Researcher: The target is a RES domain-containing protein from Marinobacter: MRIRSYAQNGVFVPSLAFLDRNFEPVRLVTDLVTPYEPETWSRRGFLEAWVPVFPGQGERWVVLYTRSSDLAGQTVIEAGAGKKPKVIPHVTKGEVGLKMVEQD

The starting binder is: DGYEIVAAERTPDGILRVRARPSDDADAEIRVRLNARRPIDVDDDDLDALIAAAKRASDPEPDAAIEYDPDGDLLVIEFVR

Here is the predicted structure of the unmutated complex.
Amino acid sequence: MRIRSYAQNGVFVPSLAFLDRNFEPVRLVTDLVTPYEPETWSRRGFLEAWVPVFPGQGERWVVLYTRSSDLAGQTVIEAGAGKKPKVIPHVTKGEVGLKMVEQD
Amino acid sequence: DGYEIVAAERTPDGILRVRARPSDDADAEIRVRLNARRPIDVDDDDLDALIAAAKRASDPEPDAAIEYDPDGDLLVIEFVR
Repeated sequence: MRIRSYAQNGVFVPSLAFLDRNFEPVRLVTDLVTPYEPETWSRRGFLEAWVPVFPGQGERWVVLYTRSSDLAGQTVIEAGAGKKPKVIPHVTKGEVGLKMVEQD
Repeated sequence: DGYEIVAAERTPDGILRVRARPSDDADAEIRVRLNARRPIDVDDDDLDALIAAAKRASDPEPDAAIEYDPDGDLLVIEFVR
């Protein structure tokens, strides 16, 4: 599963909890932060992560949330020459894109 | 193979539920808006909240019969076979 968290006035940092059919936690994924992909003329910038999913091995639900330790942080974007770096705070509001990606 | 969105709905308690199932043509990105009321740290109380959210998302509920809270969103994805 590919997860993108799109930035606007802040960015939502995703964490995942995977539950089985009995609602028992089977996997927690909290280290999803990858390098920030800066915005272009045609799209917003985003954080991107790839997370394997195992529905055939008992994972039935995933819950997406954000941690307080992530909210205490921020994403710093290097600016072009002669400009100060942009700072994107971590927030509880965001737009998240999900896509299932086949593995080779 | 990929997954496609079969349904997307907001529960009365502010959980955004998305159901995904296998599809040969699922190349589209699904985009959802989240407005979490508070961060979740995985301790005893917050873990129970995650479990409760998944349970509510798995239960069939009548639409629009319950008050909507726009400030309390979690995203729950159910994998359907």

Modeller: All structures and binding effects here are computed estimates, not measurements.

Researcher: Binder D41 hydrogen-bonds to target S68, while I77 pairs backbones with target V62 and packs against V62 and L98. Tell me if D41Y with I77F compromises binding.

Modeller: Yes, predicted binding is severely compromised, with no reliable pose. Either ring might crowd its site, but their effects can't be separated.

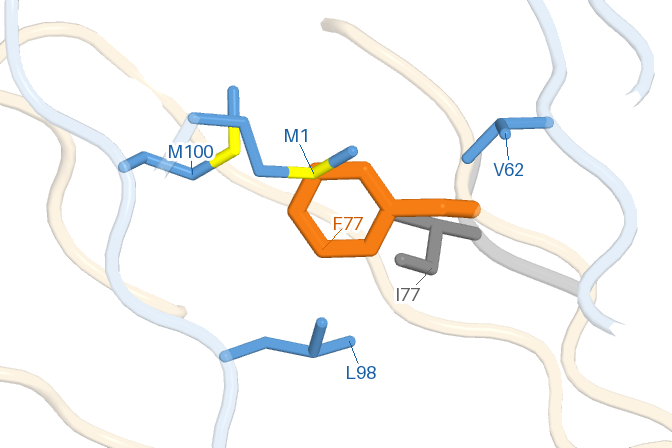
I77F near target V62, L98 and M100, with old side chains gray, new ones orange and target residues blue. Each close-up shows one of several predicted models, with close polar atoms joined by dashes; the text counts only contacts that most of the models share.

Researcher: Binder A28 grazes target L98 and K99, and I30 pairs backbones with L98. L74 rests on target Y65, and E78 salt-bridges to target R60 and lies against W61. Is the A28I, I30L, L74M, E78W variant going to bind worse?

Modeller: Yes, it is predicted to be worse than the template, our best design so far. Its placement is uncertain, leaving the cause open.

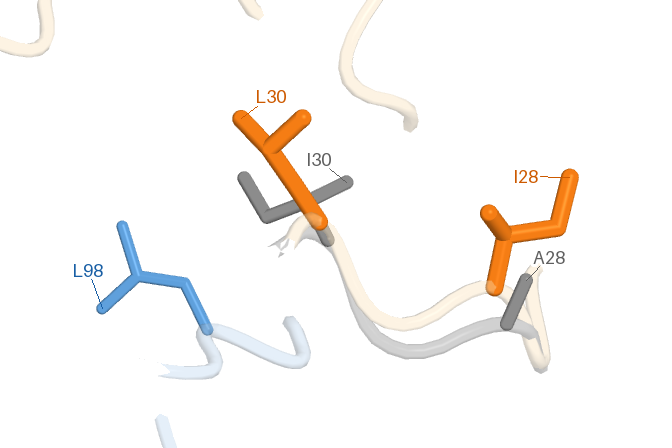
I30L and A28I beside target L98.

Researcher: Binder Y3 packs against target P55 and M100. Does Y3F with E78M, at that R60 salt bridge, bind less or more avidly?

Modeller: Less avidly, by prediction, and without a dependable pose. Both E78 replacements remove its charge, which may matter, though neither comes alone.

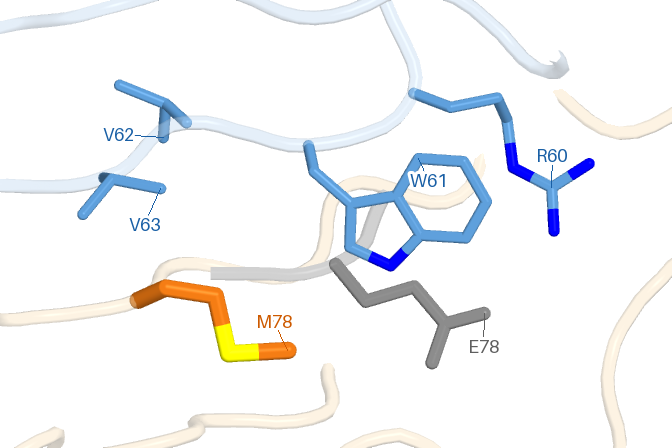
E78M overlaid on the template's pose, near target R60, W61 and V62.

Researcher: Binder D27 salt-bridges to target K99, N35 leans on target K93, and L34 packs against target F12 and V96 while pairing backbones with G94. Does combining D27E, L34D, N35Q and I77F reduce binding?

Modeller: Yes, the prediction falls sharply, and no convincing complex forms. Aspartate at 34 would put charge against a hydrophobic patch, one plausible cost among several.

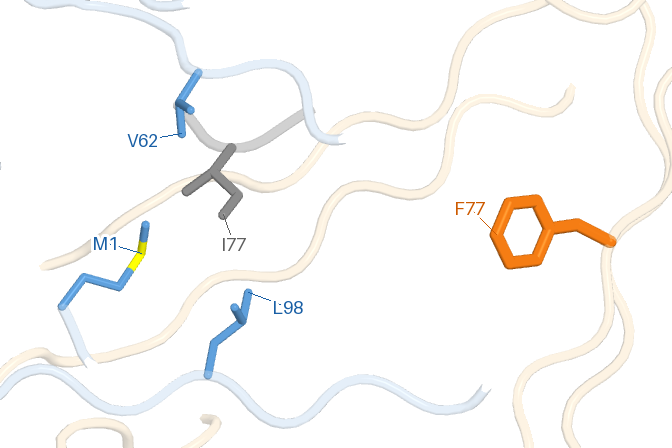
I77F overlaid on the template's pose, near target V62 and L98.

Researcher: Tell me if N35Y alone, at the contact with target K93, compromises binding.

Modeller: Yes, heavily, in the prediction. No pose is trustworthy, and that modest contact doesn't explain so large a loss.

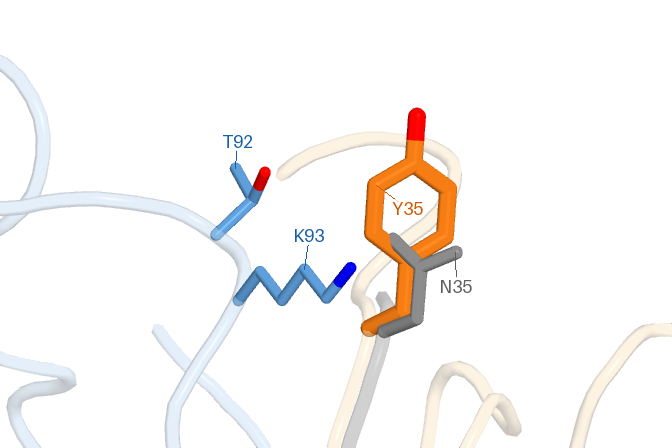
N35Y beside target T92 and K93.

Researcher: Binder E29 salt-bridges to target R2, hydrogen-bonds to Y6, and packs against Y6 and G97. Is E29L going to bind worse?

Modeller: Yes, far worse as modelled, with no settled pose. Leucine can make neither polar interaction, so the carboxylate is probably important.

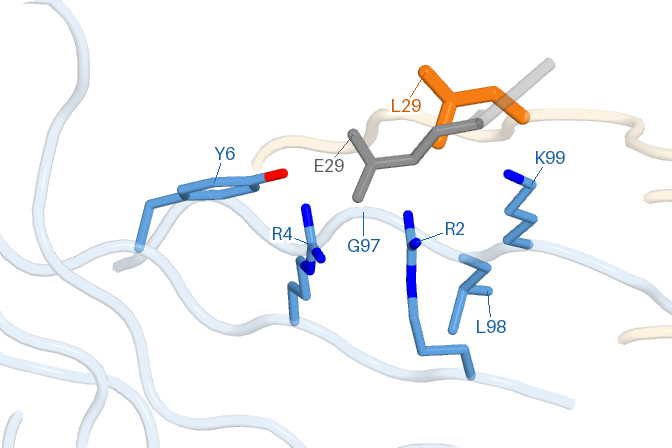
E29L near target R2, R4, Y6 and G97.

Researcher: Does N35A, shortening the side chain against target K93, bind less or more avidly than the template?

Modeller: Much less avidly, the prediction says, again without a reliable pose. Since both larger and smaller residues fare badly, asparagine itself seems to matter, perhaps by shaping the backbone where the binder's strand ends.

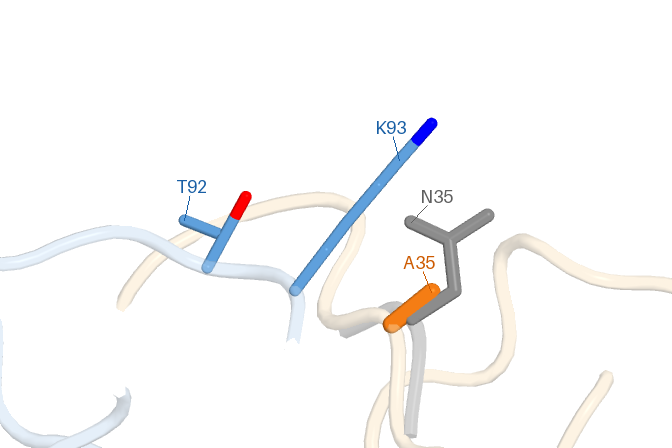
N35A beside target T92 and K93.

Researcher: L47, on the binder's helix, rests against target P25. Does L47F reduce binding?

Modeller: Yes, predicted binding drops and the placement becomes uncertain. Both residues are hydrophobic, so the ring's size or shape may be the difficulty.

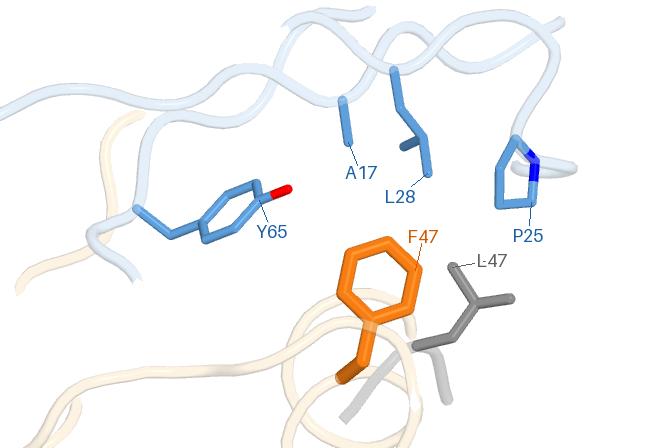
L47F near target A17, P25, L28 and Y65.

Researcher: Binder A54 touches target F23, and I77 sits against target V62 and L98. Tell me if A54L with I77L compromises binding.

Modeller: Yes, modelled binding weakens, with no clear pose. Position 54 may lack room, or the strand may prefer beta-branched isoleucine at 77. The template remains the starting design.

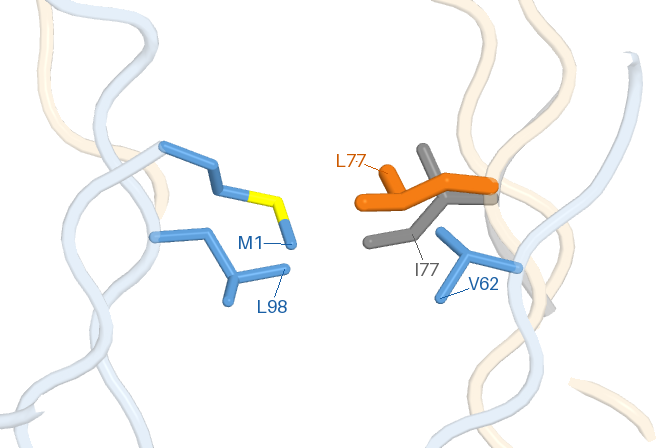
I77L near target V62 and L98.

Researcher: Binder I40 packs against target Y65 and pairs backbones with T66. Is I40F going to bind worse?

Modeller: No, it is predicted to bind better and becomes the template. F40 keeps both contacts, and its ring may fit the tyrosine more snugly. Binder P39 now reaches target T66, and I51 reaches target L19. Meanwhile, binder D27 loses its salt bridge to K99 and V32 its packing on target V96, so both appear dispensable.

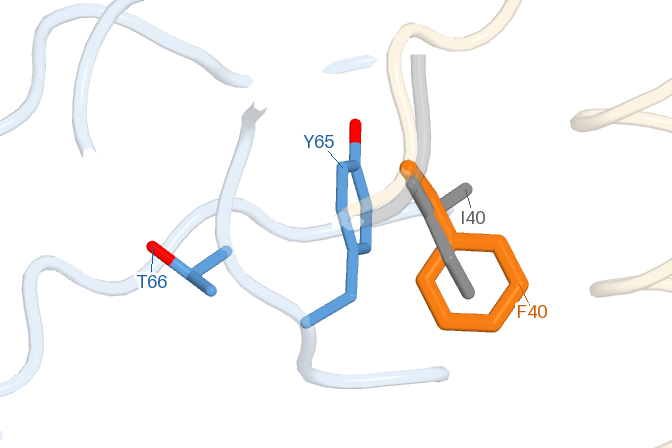
I40F beside target Y65 and T66.

Researcher: Binder R81 has no persistent target contact in this template. Does R81Q bind less or more avidly?

Modeller: More avidly, as computed, so it is carried forward. Q81 only brushes target R60, while binder I5 gains packing on target K99 and M100. Removing a positive charge near R60 may help, though the contacts give no firm explanation.

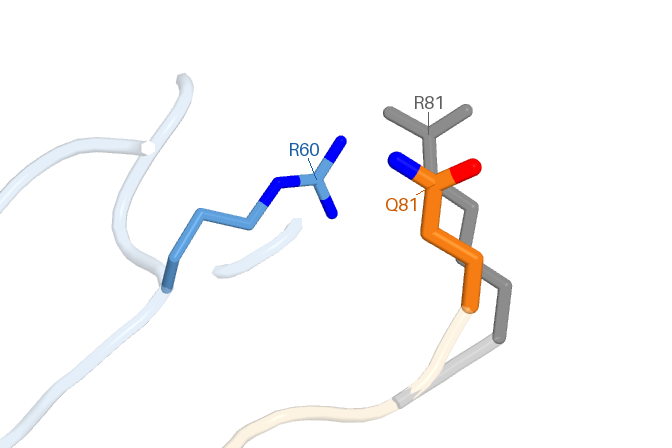
R81Q beside target R60.

Researcher: Binder F40 and L50 both meet target Y65, and L50 also touches V63. D41 hydrogen-bonds to target S68, including its backbone, and K55 lies against target F23. Do F40L, D41N, L50I and K55I together reduce binding?

Modeller: Yes, greatly, according to the prediction, leaving no credible pose. Losing the ring at 40 may contribute, but any of these changes could be responsible.

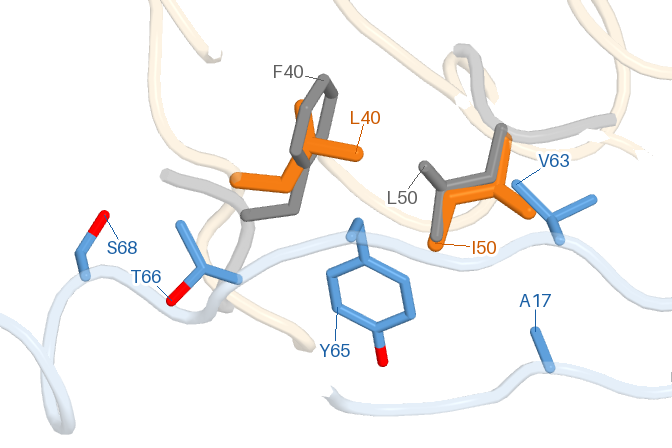
F40L and L50I near target V63, Y65 and T66.

Researcher: Binder E4 has no lasting target contact. L34 sits on target F12 and V96, P39 packs along target T66, R67, S68 and L71, and D41 bonds to S68. Tell me if E4L, L34E, P39Q and D41Q together compromise binding.

Modeller: Yes, predicted binding falls steeply, and no pose is dependable. An acid again faces the hydrophobic patch, and losing proline could loosen the loop, but neither effect is isolated.

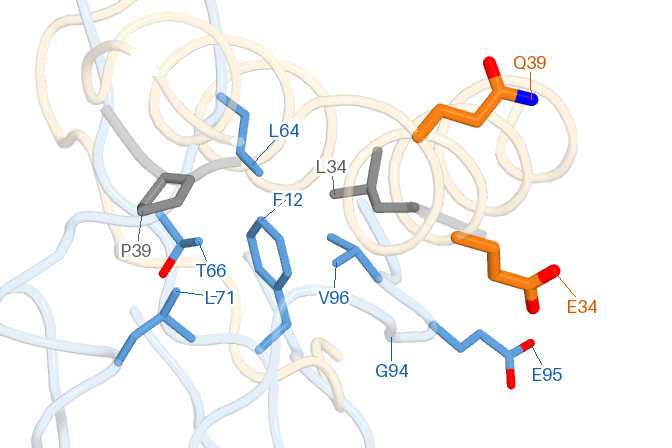
P39Q and L34E overlaid on the template's pose, near target F12, T66, L71 and V96.

Researcher: Binder D1 grazes target E102, and L34 holds the F12 and V96 patch. Is D1S with L34I going to bind worse?

Modeller: No, the prediction improves, making this the template. S1 still only skims E102, while I34 keeps leucine's packing and its backbone bond to target G94. Serine may relieve repulsion between acids, and isoleucine suits a strand while staying hydrophobic. Either could account for the gain.

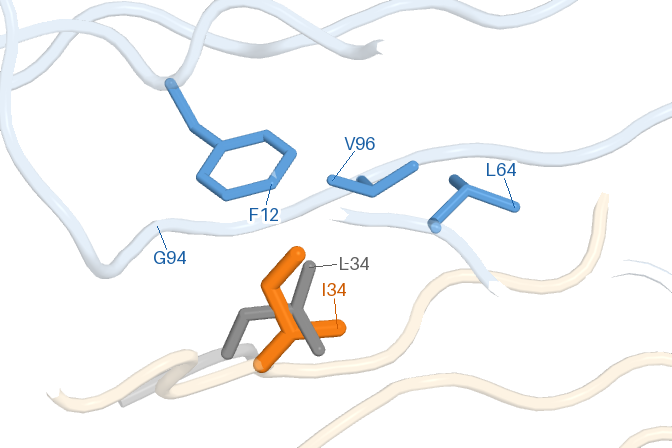
L34I near target F12, L64, G94 and V96.

Researcher: Binder I30 and V32 pair backbones with target L98 and V96, respectively. L75 pairs with target L64 and packs against L64 and L98, while D71 makes no steady contact. Does the I30Y, V32F, D71E, L75I variant bind less or more avidly?

Modeller: More avidly, in the model, and it becomes the template. The backbone pairings persist and E71 remains uninvolved. F32 now packs on target L98, while I75 loses leucine's side-chain contacts. Binder S1 and Y3 gain backbone bonds to target E102 and M100, and I34 packs on G94. Binder I5 and V18 lose contact with L98, and A54 with target W61. The strand pairing extends, which may help, but no single change earns the credit.

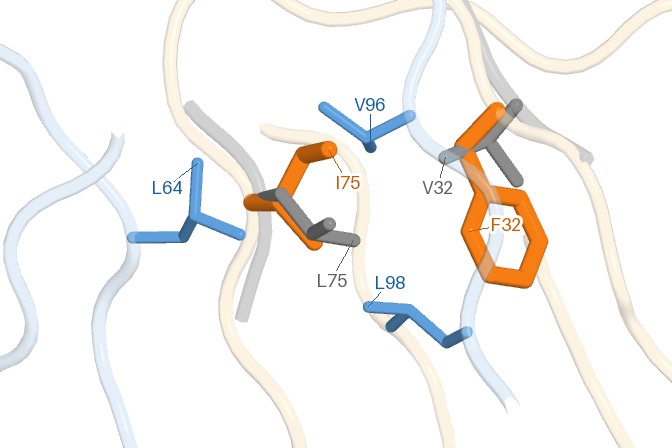
L75I and V32F near target L64, V96 and L98.

Researcher: Binder F32 rests on target L98. F79 packs against target V53, P55, V62 and M100 and pairs backbones with R60. Does F32M with F79L reduce binding?

Modeller: No, predicted binding holds about level, and the template stays. M32 keeps phenylalanine's contacts. L79 retains V53, V62 and the backbone bond, but trades P55 and M100 for E59 and R60. Binder L74 loses target Y65. Hydrophobic bulk without a ring apparently suffices at these sites.

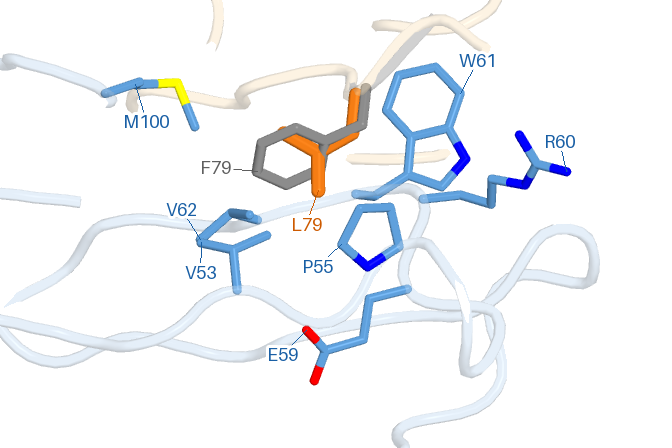
F79L near target V53, P55, R60, V62 and M100.

Researcher: Which design is best overall?

Modeller: The one carrying D1S, I30Y, V32F, L34I, I40F, D71E, L75I and R81Q, with a confidently modelled interface and far better predicted binding than the start: SGYEIVAAERTPDGILRVRARPSDDADAEYRFRINARRPFDVDDDDLDALIAAAKRASDPEPDAAIEYDPEGDLIVIEFVQ

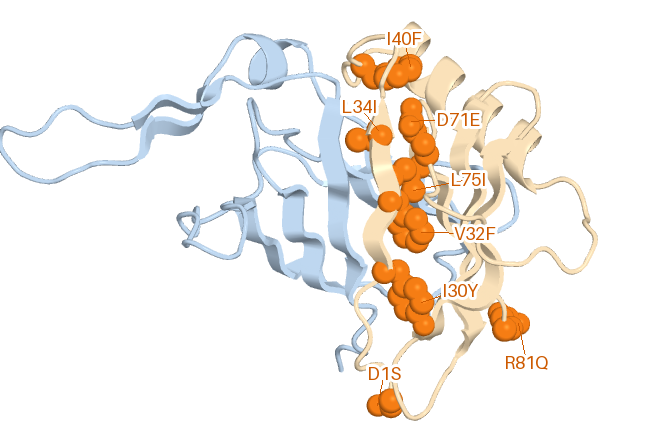
The final complex, with the target pale blue, the binder pale orange and side chains that differ from the start as orange spheres.

Researcher: What does this target want from a binder?

Modeller: The predictions favor backbone pairing along exposed strands: binder 30, 32 and 34 with target L98, V96 and G94, and binder 75, 77 and 79 with target L64, V62 and R60. Hydrophobic side chains suit 32, 34, 77 and 79, and the binder's helix covers target F23, P25 and V63.

Single changes give the clearest evidence. They favor phenylalanine at 40 against target Y65, glutamate at 29 facing target R2 and Y6, asparagine at 35, leucine over phenylalanine at 47, and glutamine over arginine at 81. Combined changes suggest, less firmly, avoiding acids at 34 and keeping D41, I77 and E78, although E78's salt bridge is absent from the final model.